An arginine, long and positively charged, projected from a loop of the target, a DUF433 domain-containing protein (the sequence may be just one domain). Around it lay further loops and helices, the site addressed by an antibody Fv. Structures and binding outcomes here were all predicted, and nothing was measured.

Target sequence: MKTAPRVISNPAILGGKLVVKGTRISVEFILELMTSGMTVSEIIKEYPQLTAADIKAAFNQDIATAIT

Starting antibody: VH: QVQLQQSGAELVKPGASVKISCKASGVTFTFYWINWVKQRPGKGLEWIGQIYLSNGDTNYNGKFKGKATLTADKSSSTAYMQLSSLSSEDSAVYFCARGAGDSPASTMFYWGQGTSVTVSS VL: DIQMTQTTSSLSASLGDRVTISCRASQDIDGYLNWYQQKPDGTVKLLIYYASRLYSGVPSRFSGSGSGTDYSLTISNLEQEDIATYFCQQDDDLPLTFGGGTKLEIK

Computed backbone of the complex, before any changes:
């Protein structure tokens, strides 16, 4: 089996928005934090449930969505 | 490090109102929920409600609608809870606690020290 | 509303023991279960989130497990500083709800 996805959707969480698995933090929220000026280091400090890999997965998901 | 500093203990008369503050320090952003929790001896912990600091959005436990009113001052990173029509059942320690993220249902990563409210005639 | 039950209201144990505190939800909460420690002075801190994830700075003798409706907190090698009340809390749905707490004493 390949690696489990880091981002998932669940209708009970934020109306089905893509979230980081094991958290209730949406991909959209992470992207908004970065466009508001937070660095990866600041995001991890403020949102302890997130890792750098999770933030990378949020970007990769955004790129994949835009291509399709 | 994130710290939540609550206002001091309150001794109040029945029927009065009280306003408790919760100031977040160590952060420059306001993209999180502040939760309020009541603790009475022998009754455990009860979630009162929450406020999103950046825009003032609120969710209340239906049990506390009409009792608690939540407000925020984004510029000072401070949340407030006003308790109205105080009675002996409102005597408790009240905590604020910070979530982390956009979801209303979340883990409370940081807790204030608690504010004791005593209602006496 | 999701009800959280901690059937054991108090425990006594010896230093060095392993203790397990149980928590049951009235419905499947999909692992959205947190554990908090409240010290005798009233201070509260997070120990475990998402059933089994250890919060930063929490000693590794604390661990969480469970799924569905049944969850537990385990403290191995009990230390004097572990005298506290332990609360579970679900964050699957609003209103957020807590278990009744389990008070741990060292005998």
């Amino acid at each position: 089996m390949k690696t489990a996805p880091r981002v998932i959707s669940n209708p009970a969480i934020l109306g089905g928005k893509l979230v980081v698995k094991g958290t209730r933090i949406s991909v959209e929220f992470i992207l908004e934090l970065m466009t508001s000026g937070m660095t990866v280091s600041e995001i991890i400090k403020e949102y302890p449930q997130l890792t750098a890999a999770d933030i990378k997965a949020a970007f990769n998901q955004d790129i994949a969505t835009a291509i399709t | 490090q994130v710290q939540l500093q609550q206002s001091g203990a309150e001794l109040v008369k029945p029927g009065a109102s009280v306003k408790i503050s919760c100031k977040a320090s160590g952060v420059t952003f306001t993209f999180y929920w502040i939760n309020w929790v009541k603790q009475r001896p022998g009754k455990g912990l009860e979630w009162i409600g929450q406020i999103y600091l950046s825009n003032g959005d609120t969710n209340y436990n239906g049990k506390f609608k009409g009792k608690a009113t939540l407000t925020a001052d984004k510029s000072s990173s401070t949340a407030y809870m006003q308790l109205s029509s105080l009675s002996s059942e409102d005597s408790a320690v009240y905590f604020c606690a910070r979530g982390a993220g956009d979801s209303p249902a979340s883990t409370m990563f940081y807790w204030g020290q608690g504010t004791s409210v005593t209602v006496s005639s | 509303d999701i009800q959280m039950t901690q059937t054991t209201s108090s425990l006594s144990a010896s230093l060095g023991d392993r203790v397990t505190i149980s928590c049951r939800a009235s419905q499947d909460i999909d692992g959205y279960l947190n554990w908090y420690q409240q010290k005798p002075d009233g201070t509260v801190k997070l120990l475990i989130y998402y059933a089994s994830r250890l919060y930063s700075g929490v000693p590794s003798r604390f661990s969480g497990s469970g799924s569905g409706t049944d969850y537990s907190l385990t403290i191995s090698n009990l230390e004097q500083e572990d005298i506290a009340t332990y609360f579970c809390q679900q964050d699957d749905d609003l209103p957020l709800t807590f278990g009744g707490g389990t008070k741990l004493e060292i005998k």

HC and LC denote the antibody's heavy and light chains, each numbered sequentially. The arginine, target R24, initially met HC S103 and LC Y32, D91 and D92. HC CDR3 also reached target S26, F29 and the stretch from E46 to Q49, while HC CDR1 lay against L33, M38 and E46. This design served as the first lead.

## Design 1: HC 102

Mutating HC D to I at position 102 made the modelled interaction much weaker. The aspartate in CDR3 had hydrogen-bonded to the side chain and backbone of target S26 while resting against target F29. Isoleucine's side chain cannot form such bonds, a possible reason why no reliable bound structure emerged.

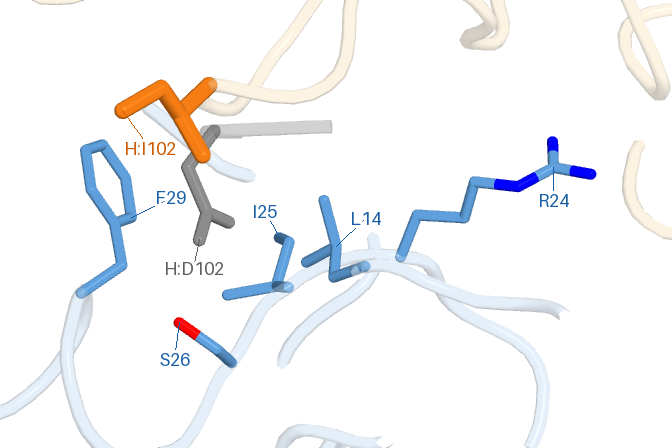
HC D to I at position 102, with the old side chain gray, the new one orange, and target L14, R24, I25, S26 and F29 blue. Throughout, dashed lines are the polar contacts of just the one model drawn; the text goes by what most predictions agree on, which may be fewer bonds.

## Design 2: HC 101 and 109

Pairing HC G to I at position 101 with HC F to S at position 109 was predicted to diminish binding sharply. The glycine had grazed target I25, F29 and Y47, and the phenylalanine had covered P48 and Q49. The complex could no longer be modelled with confidence. Crowding at 101, lost packing at 109, or both could have been responsible.

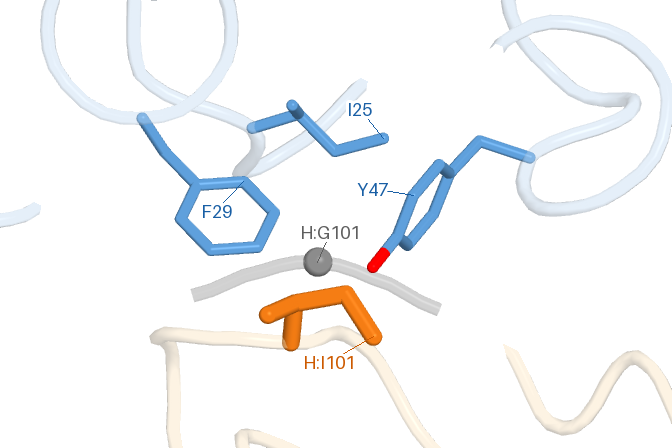
HC G to I at position 101, beside target I25, F29 and Y47.

## Design 3: LC 30

With LC D to E at position 30, predicted binding was essentially unchanged. This CDR1 aspartate had no consistent target partner, and the longer glutamate only brushed target N10. The current lead was retained.

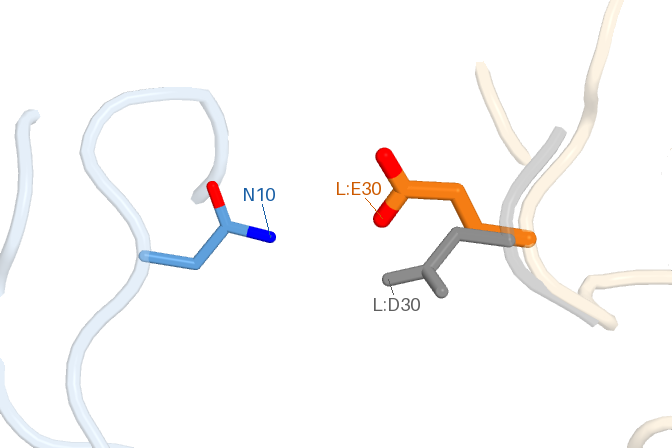
LC D to E at position 30, near target N10.

## Design 4: HC 109

The modelled interface deteriorated with HC F to L at position 109. Leucine still lay against target P48 and Q49, and LC R53 gained a hydrogen bond to the target K21 backbone. However, HC A100 lost its packing on target Y47 and its backbone bond to Q49, suggesting that the aromatic ring had helped seat CDR3.

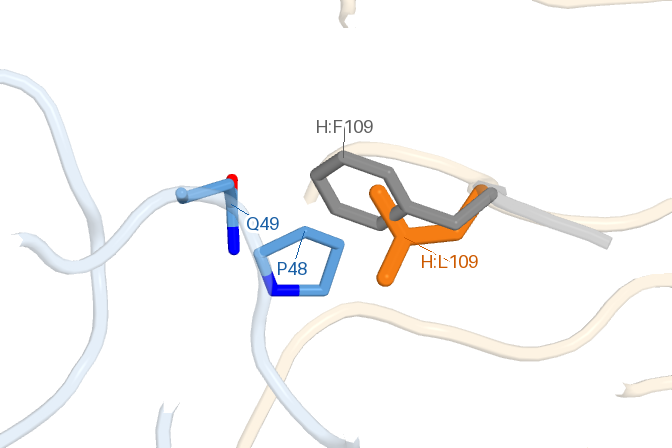
HC F to L at position 109, with target P48 and Q49.

## Design 5: HC 31 and 102

HC F to S at position 31, together with HC D to S at position 102, greatly reduced predicted binding. The phenylalanine had nestled against target F29, L33 and S36, and the aspartate had bonded to S26. Small serines probably replaced these contacts poorly, but no dependable pose was obtained, and neither mutation could be blamed individually.

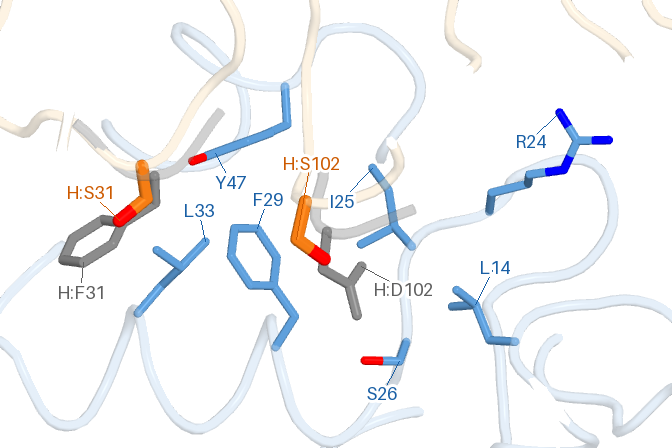
HC F to S at position 31 and D to S at position 102, among target residues including S26, F29 and L33.

## Design 6: HC 29 and 109

Combining HC F to Y at position 29 and HC F to M at position 109 weakened the modelled interaction. Tyrosine kept the contact with target M38, and methionine those with P48 and Q49. Despite new hydrogen bonds involving target R24 and K21, HC A100 again lost its packing on target Y47. The echo of design 4 pointed to position 109, though tyrosine may have contributed.

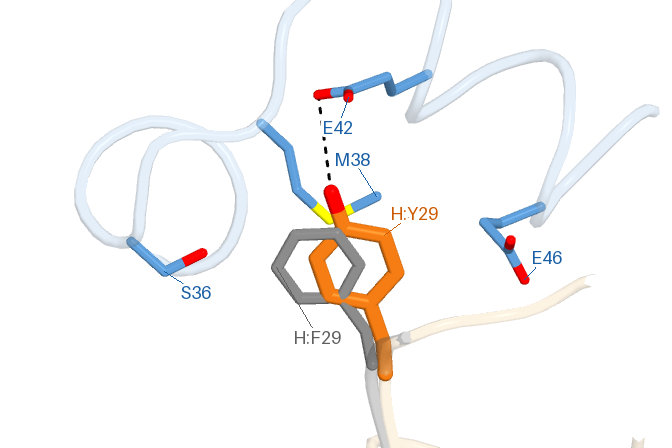
HC F to Y at position 29, near target S36, M38, E42 and E46.

## Design 7: HC 105 and LC 91

Predicted binding fell with HC A to F at position 105 plus LC D to N at position 91. The new ring packed against target R24, which alanine had scarcely reached, and asparagine preserved the backbone hydrogen bond to it. These contacts did not explain the decline, although removing a negative charge near the arginine may have mattered.

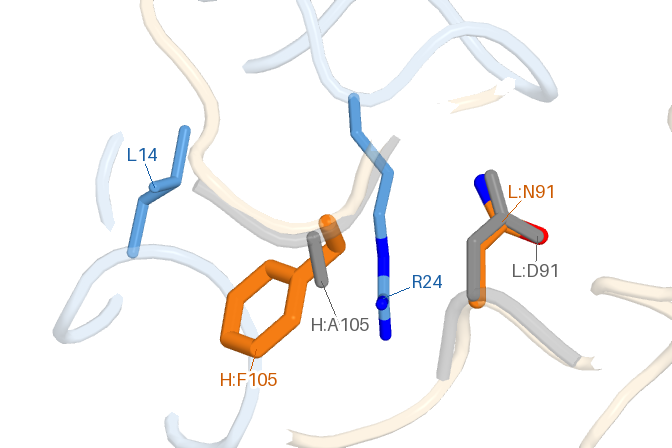
HC A to F at position 105 and LC D to N at position 91, with target L14 and R24.

## Design 8: HC 99 and 105

HC G to A at position 99 and HC A to R at position 105 were together predicted to boost binding. Position 99 had no stable target contact before or after. The new arginine lay along target R24 and hydrogen-bonded to it through its own backbone, despite their like charges, which nearby LC aspartates perhaps offset. Meanwhile, HC D102 lost its bonds to target S26, and HC S103 its contact with L14. Alanine might have helped by stiffening the loop, so the credit remained shared. This design became the current lead.

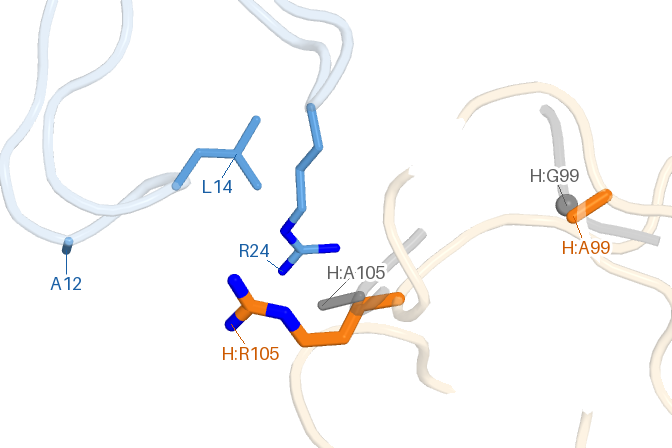
HC G to A at position 99 and A to R at position 105, with target A12, L14 and R24.

## Design 9: HC 102

On this background, HC D to I at position 102 made the modelled interface deteriorate severely. Both residues packed on target F29, and LC R53 gained a bond to the target K21 backbone. Since the aspartate had already lost its bonds to S26, the contacts left the penalty unexplained. A branched, nonpolar side chain may simply have suited this partly polar spot poorly.

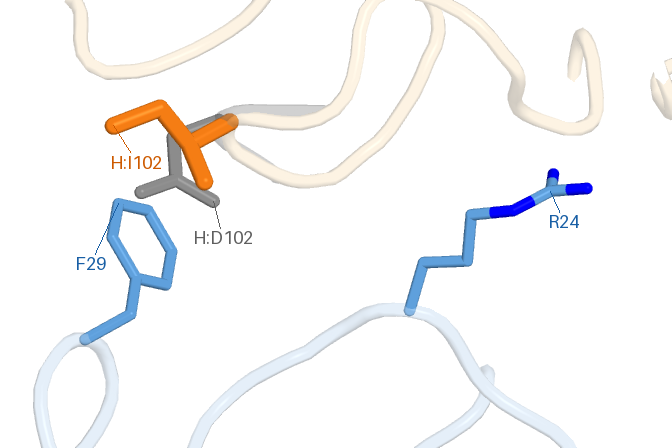
HC D to I at position 102, beside target R24 and F29.

## Design 10: HC 29 and LC 32

The modelled interaction became far weaker when HC F to W at position 29 accompanied LC Y to I at position 32. The original rings had rested on target M38 and R24, respectively, and the mutant yielded no trustworthy complex. Extra bulk near M38 and the loss of a flat face against R24 were both plausible causes.

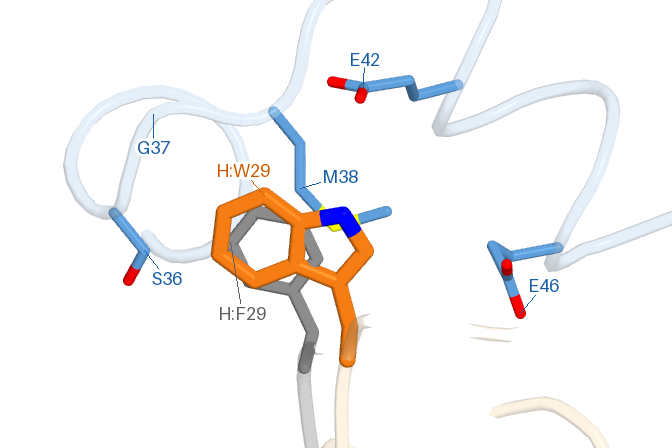
HC F to W at position 29, near target S36, G37, M38, E42 and E46.

## Design 11: LC 32

By itself, LC Y to W at position 32 improved predicted binding. Tyrosine had packed on target R24, whereas tryptophan covered T23 as well. Its broader, electron-rich ring probably offered a better surface for the arginine and the adjoining loop. The mutation was carried into the current lead.

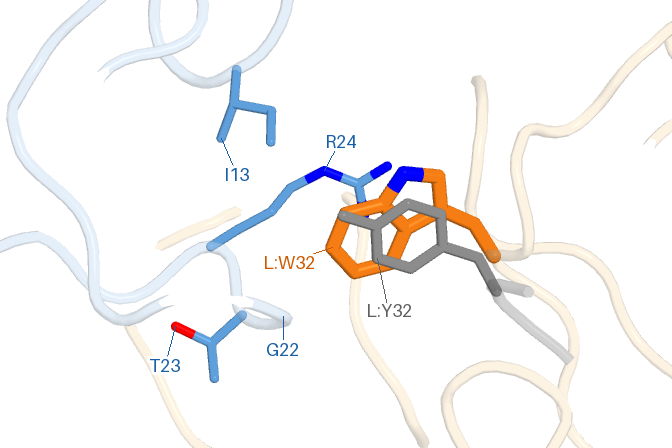
LC Y to W at position 32, with target I13, G22, T23 and R24.

## Design 12: HC 29 and 102

With HC F to T at position 29 and HC D to E at position 102, the modelled interaction got stronger. Threonine left target M38 to pack against and hydrogen-bond with E46 and Y47. Nearby, HC G26 and T28 gained bonds to target K45 and E46, respectively, while HC V27 released target E46 and HC F31 released L33 and S36.

Glutamate kept the contact with target F29, added L14 and restored the hydrogen bonds to S26, presumably through its longer reach. Neither mutation was tested alone, and both entered the current lead.

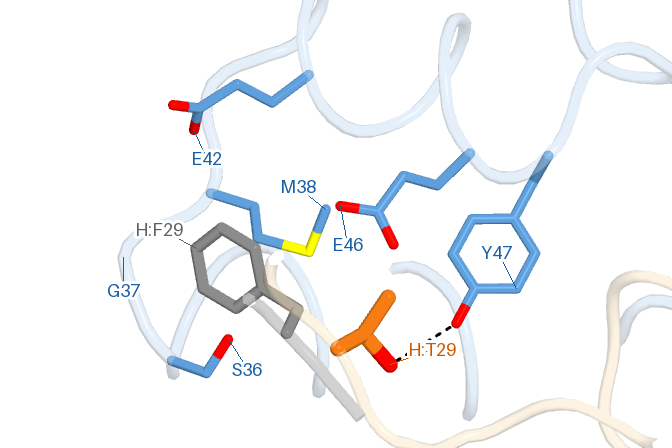
HC F to T at position 29, among target residues including M38, E46 and Y47.

## Design 13: HC 101 and 102

HC G to A at position 101 with HC E to L at position 102 reduced predicted binding. Alanine, like glycine, touched the target only lightly. Leucine retained target F29 but gave up L14 and the bonds to S26. The lead's hydrogen bond from HC R105 to target A12 and salt bridge from LC D91 to target R24 also disappeared. This fitted a preference for an acid at 102, without clearing the alanine.

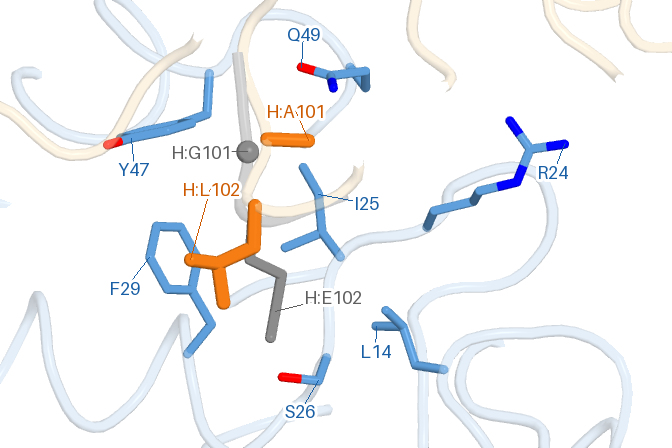
HC G to A at position 101 and E to L at position 102, with target residues including L14, S26, F29 and Y47.

## Design 14: HC 29 and 30

Introducing HC T to F at position 29 and HC T to N at position 30 left predicted binding about level. The restored phenylalanine exchanged target E46 and Y47 for S36 and M38, HC F31 regained target L33, and position 30 still had no regular partner. CDR1 apparently had two comparable arrangements, hinting that glutamate had mattered more in design 12. The current lead stood.

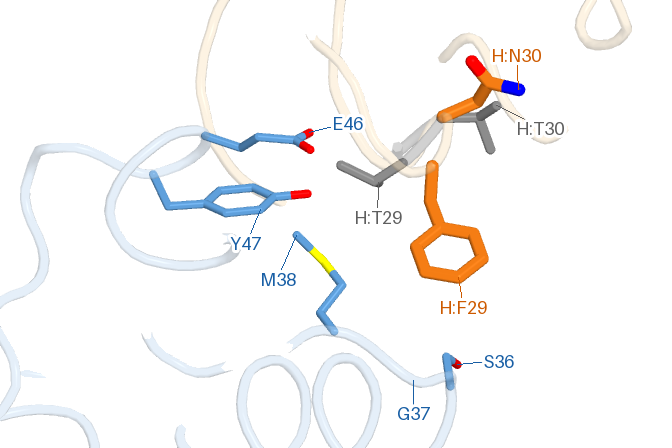
HC T to F at position 29 and T to N at position 30, near target residues including S36, M38, E46 and Y47.

## Design 15: LC 55

LC Y to Q at position 55 made little difference to the modelled interface. The CDR2 tyrosine had leaned on target P48, which glutamine only skimmed, and HC T29 traded packing for a further bond to target E46. The ring seemed dispensable, perhaps because HC F109 also covered P48, but the mutation was not kept.

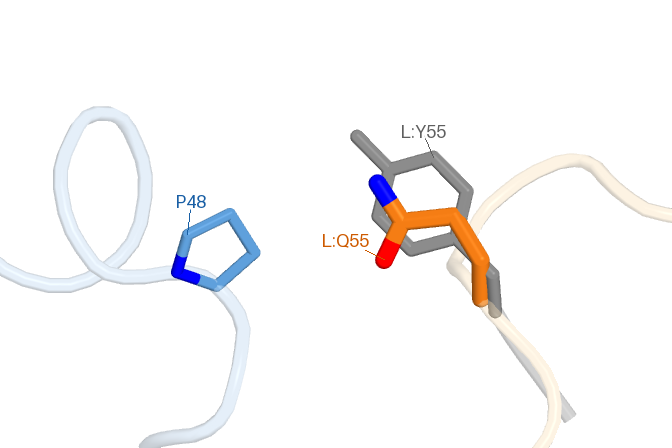
LC Y to Q at position 55, beside target P48.

## Design 16: HC 101 and LC 50

HC G to F at position 101, alongside LC Y to S at position 50, was predicted to diminish binding drastically. Phenylalanine packed on target I25 and Q49, while serine largely gave up tyrosine's contact with G22. HC E102 lost target L14, HC R105 lost target A12, and LC R53 switched from the backbone of target K21 to that of Q49. The added ring may have displaced CDR3, though the missing tyrosine could also have been costly.

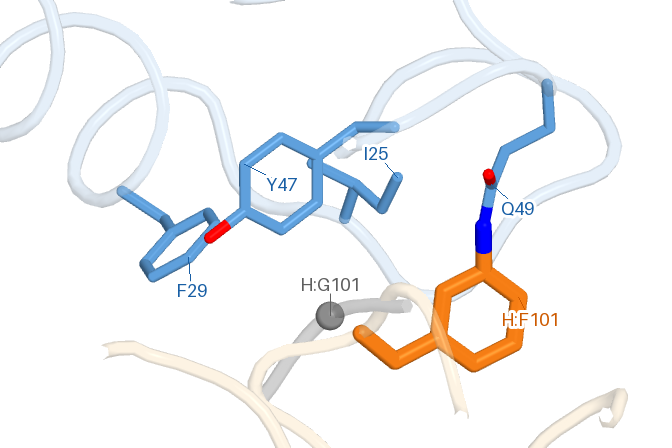
HC G to F at position 101, with target I25, F29, Y47 and Q49.

## Design 17: HC 106

After HC S to N at position 106, the modelled interaction was much the same. Both small polar residues made only glancing contact with target R24 and Q49, and serine was retained.

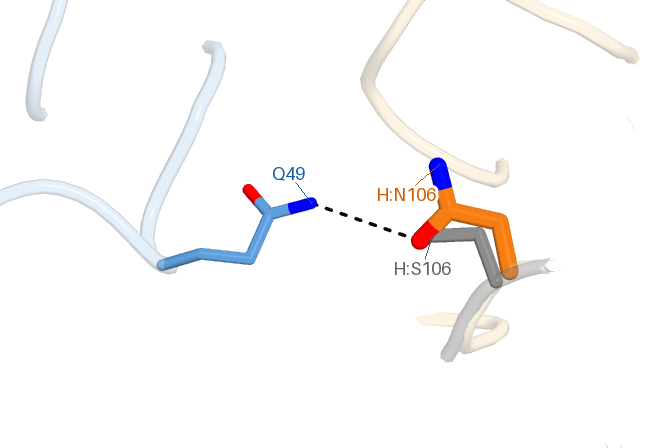
HC S to N at position 106, near target Q49.

## What the predictions favored

Design 12 was the best overall, with a confidently modelled interface and far stronger predicted binding than the start. It carried HC T29, A99, E102 and R105, and LC W32.

Final antibody: VH: QVQLQQSGAELVKPGASVKISCKASGVTTTFYWINWVKQRPGKGLEWIGQIYLSNGDTNYNGKFKGKATLTADKSSSTAYMQLSSLSSEDSAVYFCARAAGESPRSTMFYWGQGTSVTVSS VL: DIQMTQTTSSLSASLGDRVTISCRASQDIDGWLNWYQQKPDGTVKLLIYYASRLYSGVPSRFSGSGSGTDYSLTISNLEQEDIATYFCQQDDDLPLTFGGGTKLEIK

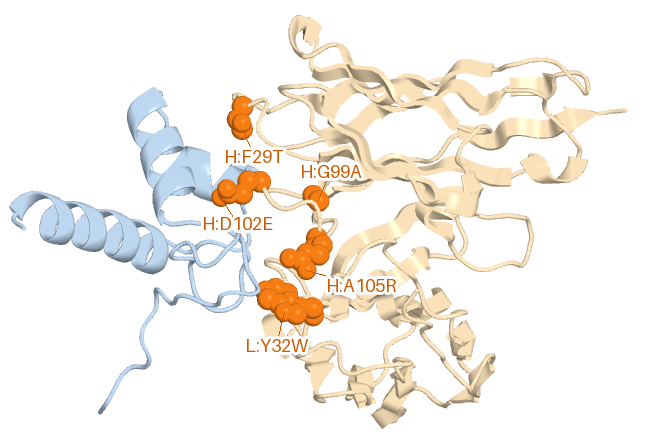
The final complex, with the target pale blue, the antibody pale orange and side chains that differ from the start as orange spheres.

The predictions favored surrounding target R24 with a broad aromatic at LC 32 and salt-bridging acids at LC 91 and 92. The tryptophan was the only gain traced to a single mutation, while HC R105 was supported only in company with A99. Target S26 and F29 were best served by an acid at HC 102, with glutamate also reaching L14.

Elsewhere, the preferred models kept HC F31 against target F29, HC R98 paired with target E46, HC A100 against target Y47, and an aromatic at HC 109 over target P48 and Q49. HC 29 accepted threonine or phenylalanine, and LC 30, LC 55 and HC 106 tolerated the polar replacements tried.

The predictions argued against aliphatic side chains at HC 102 and against removing the ring at HC 109. They also counselled keeping glycine at HC 101: every larger residue there came with reduced predicted binding, though always alongside a second mutation.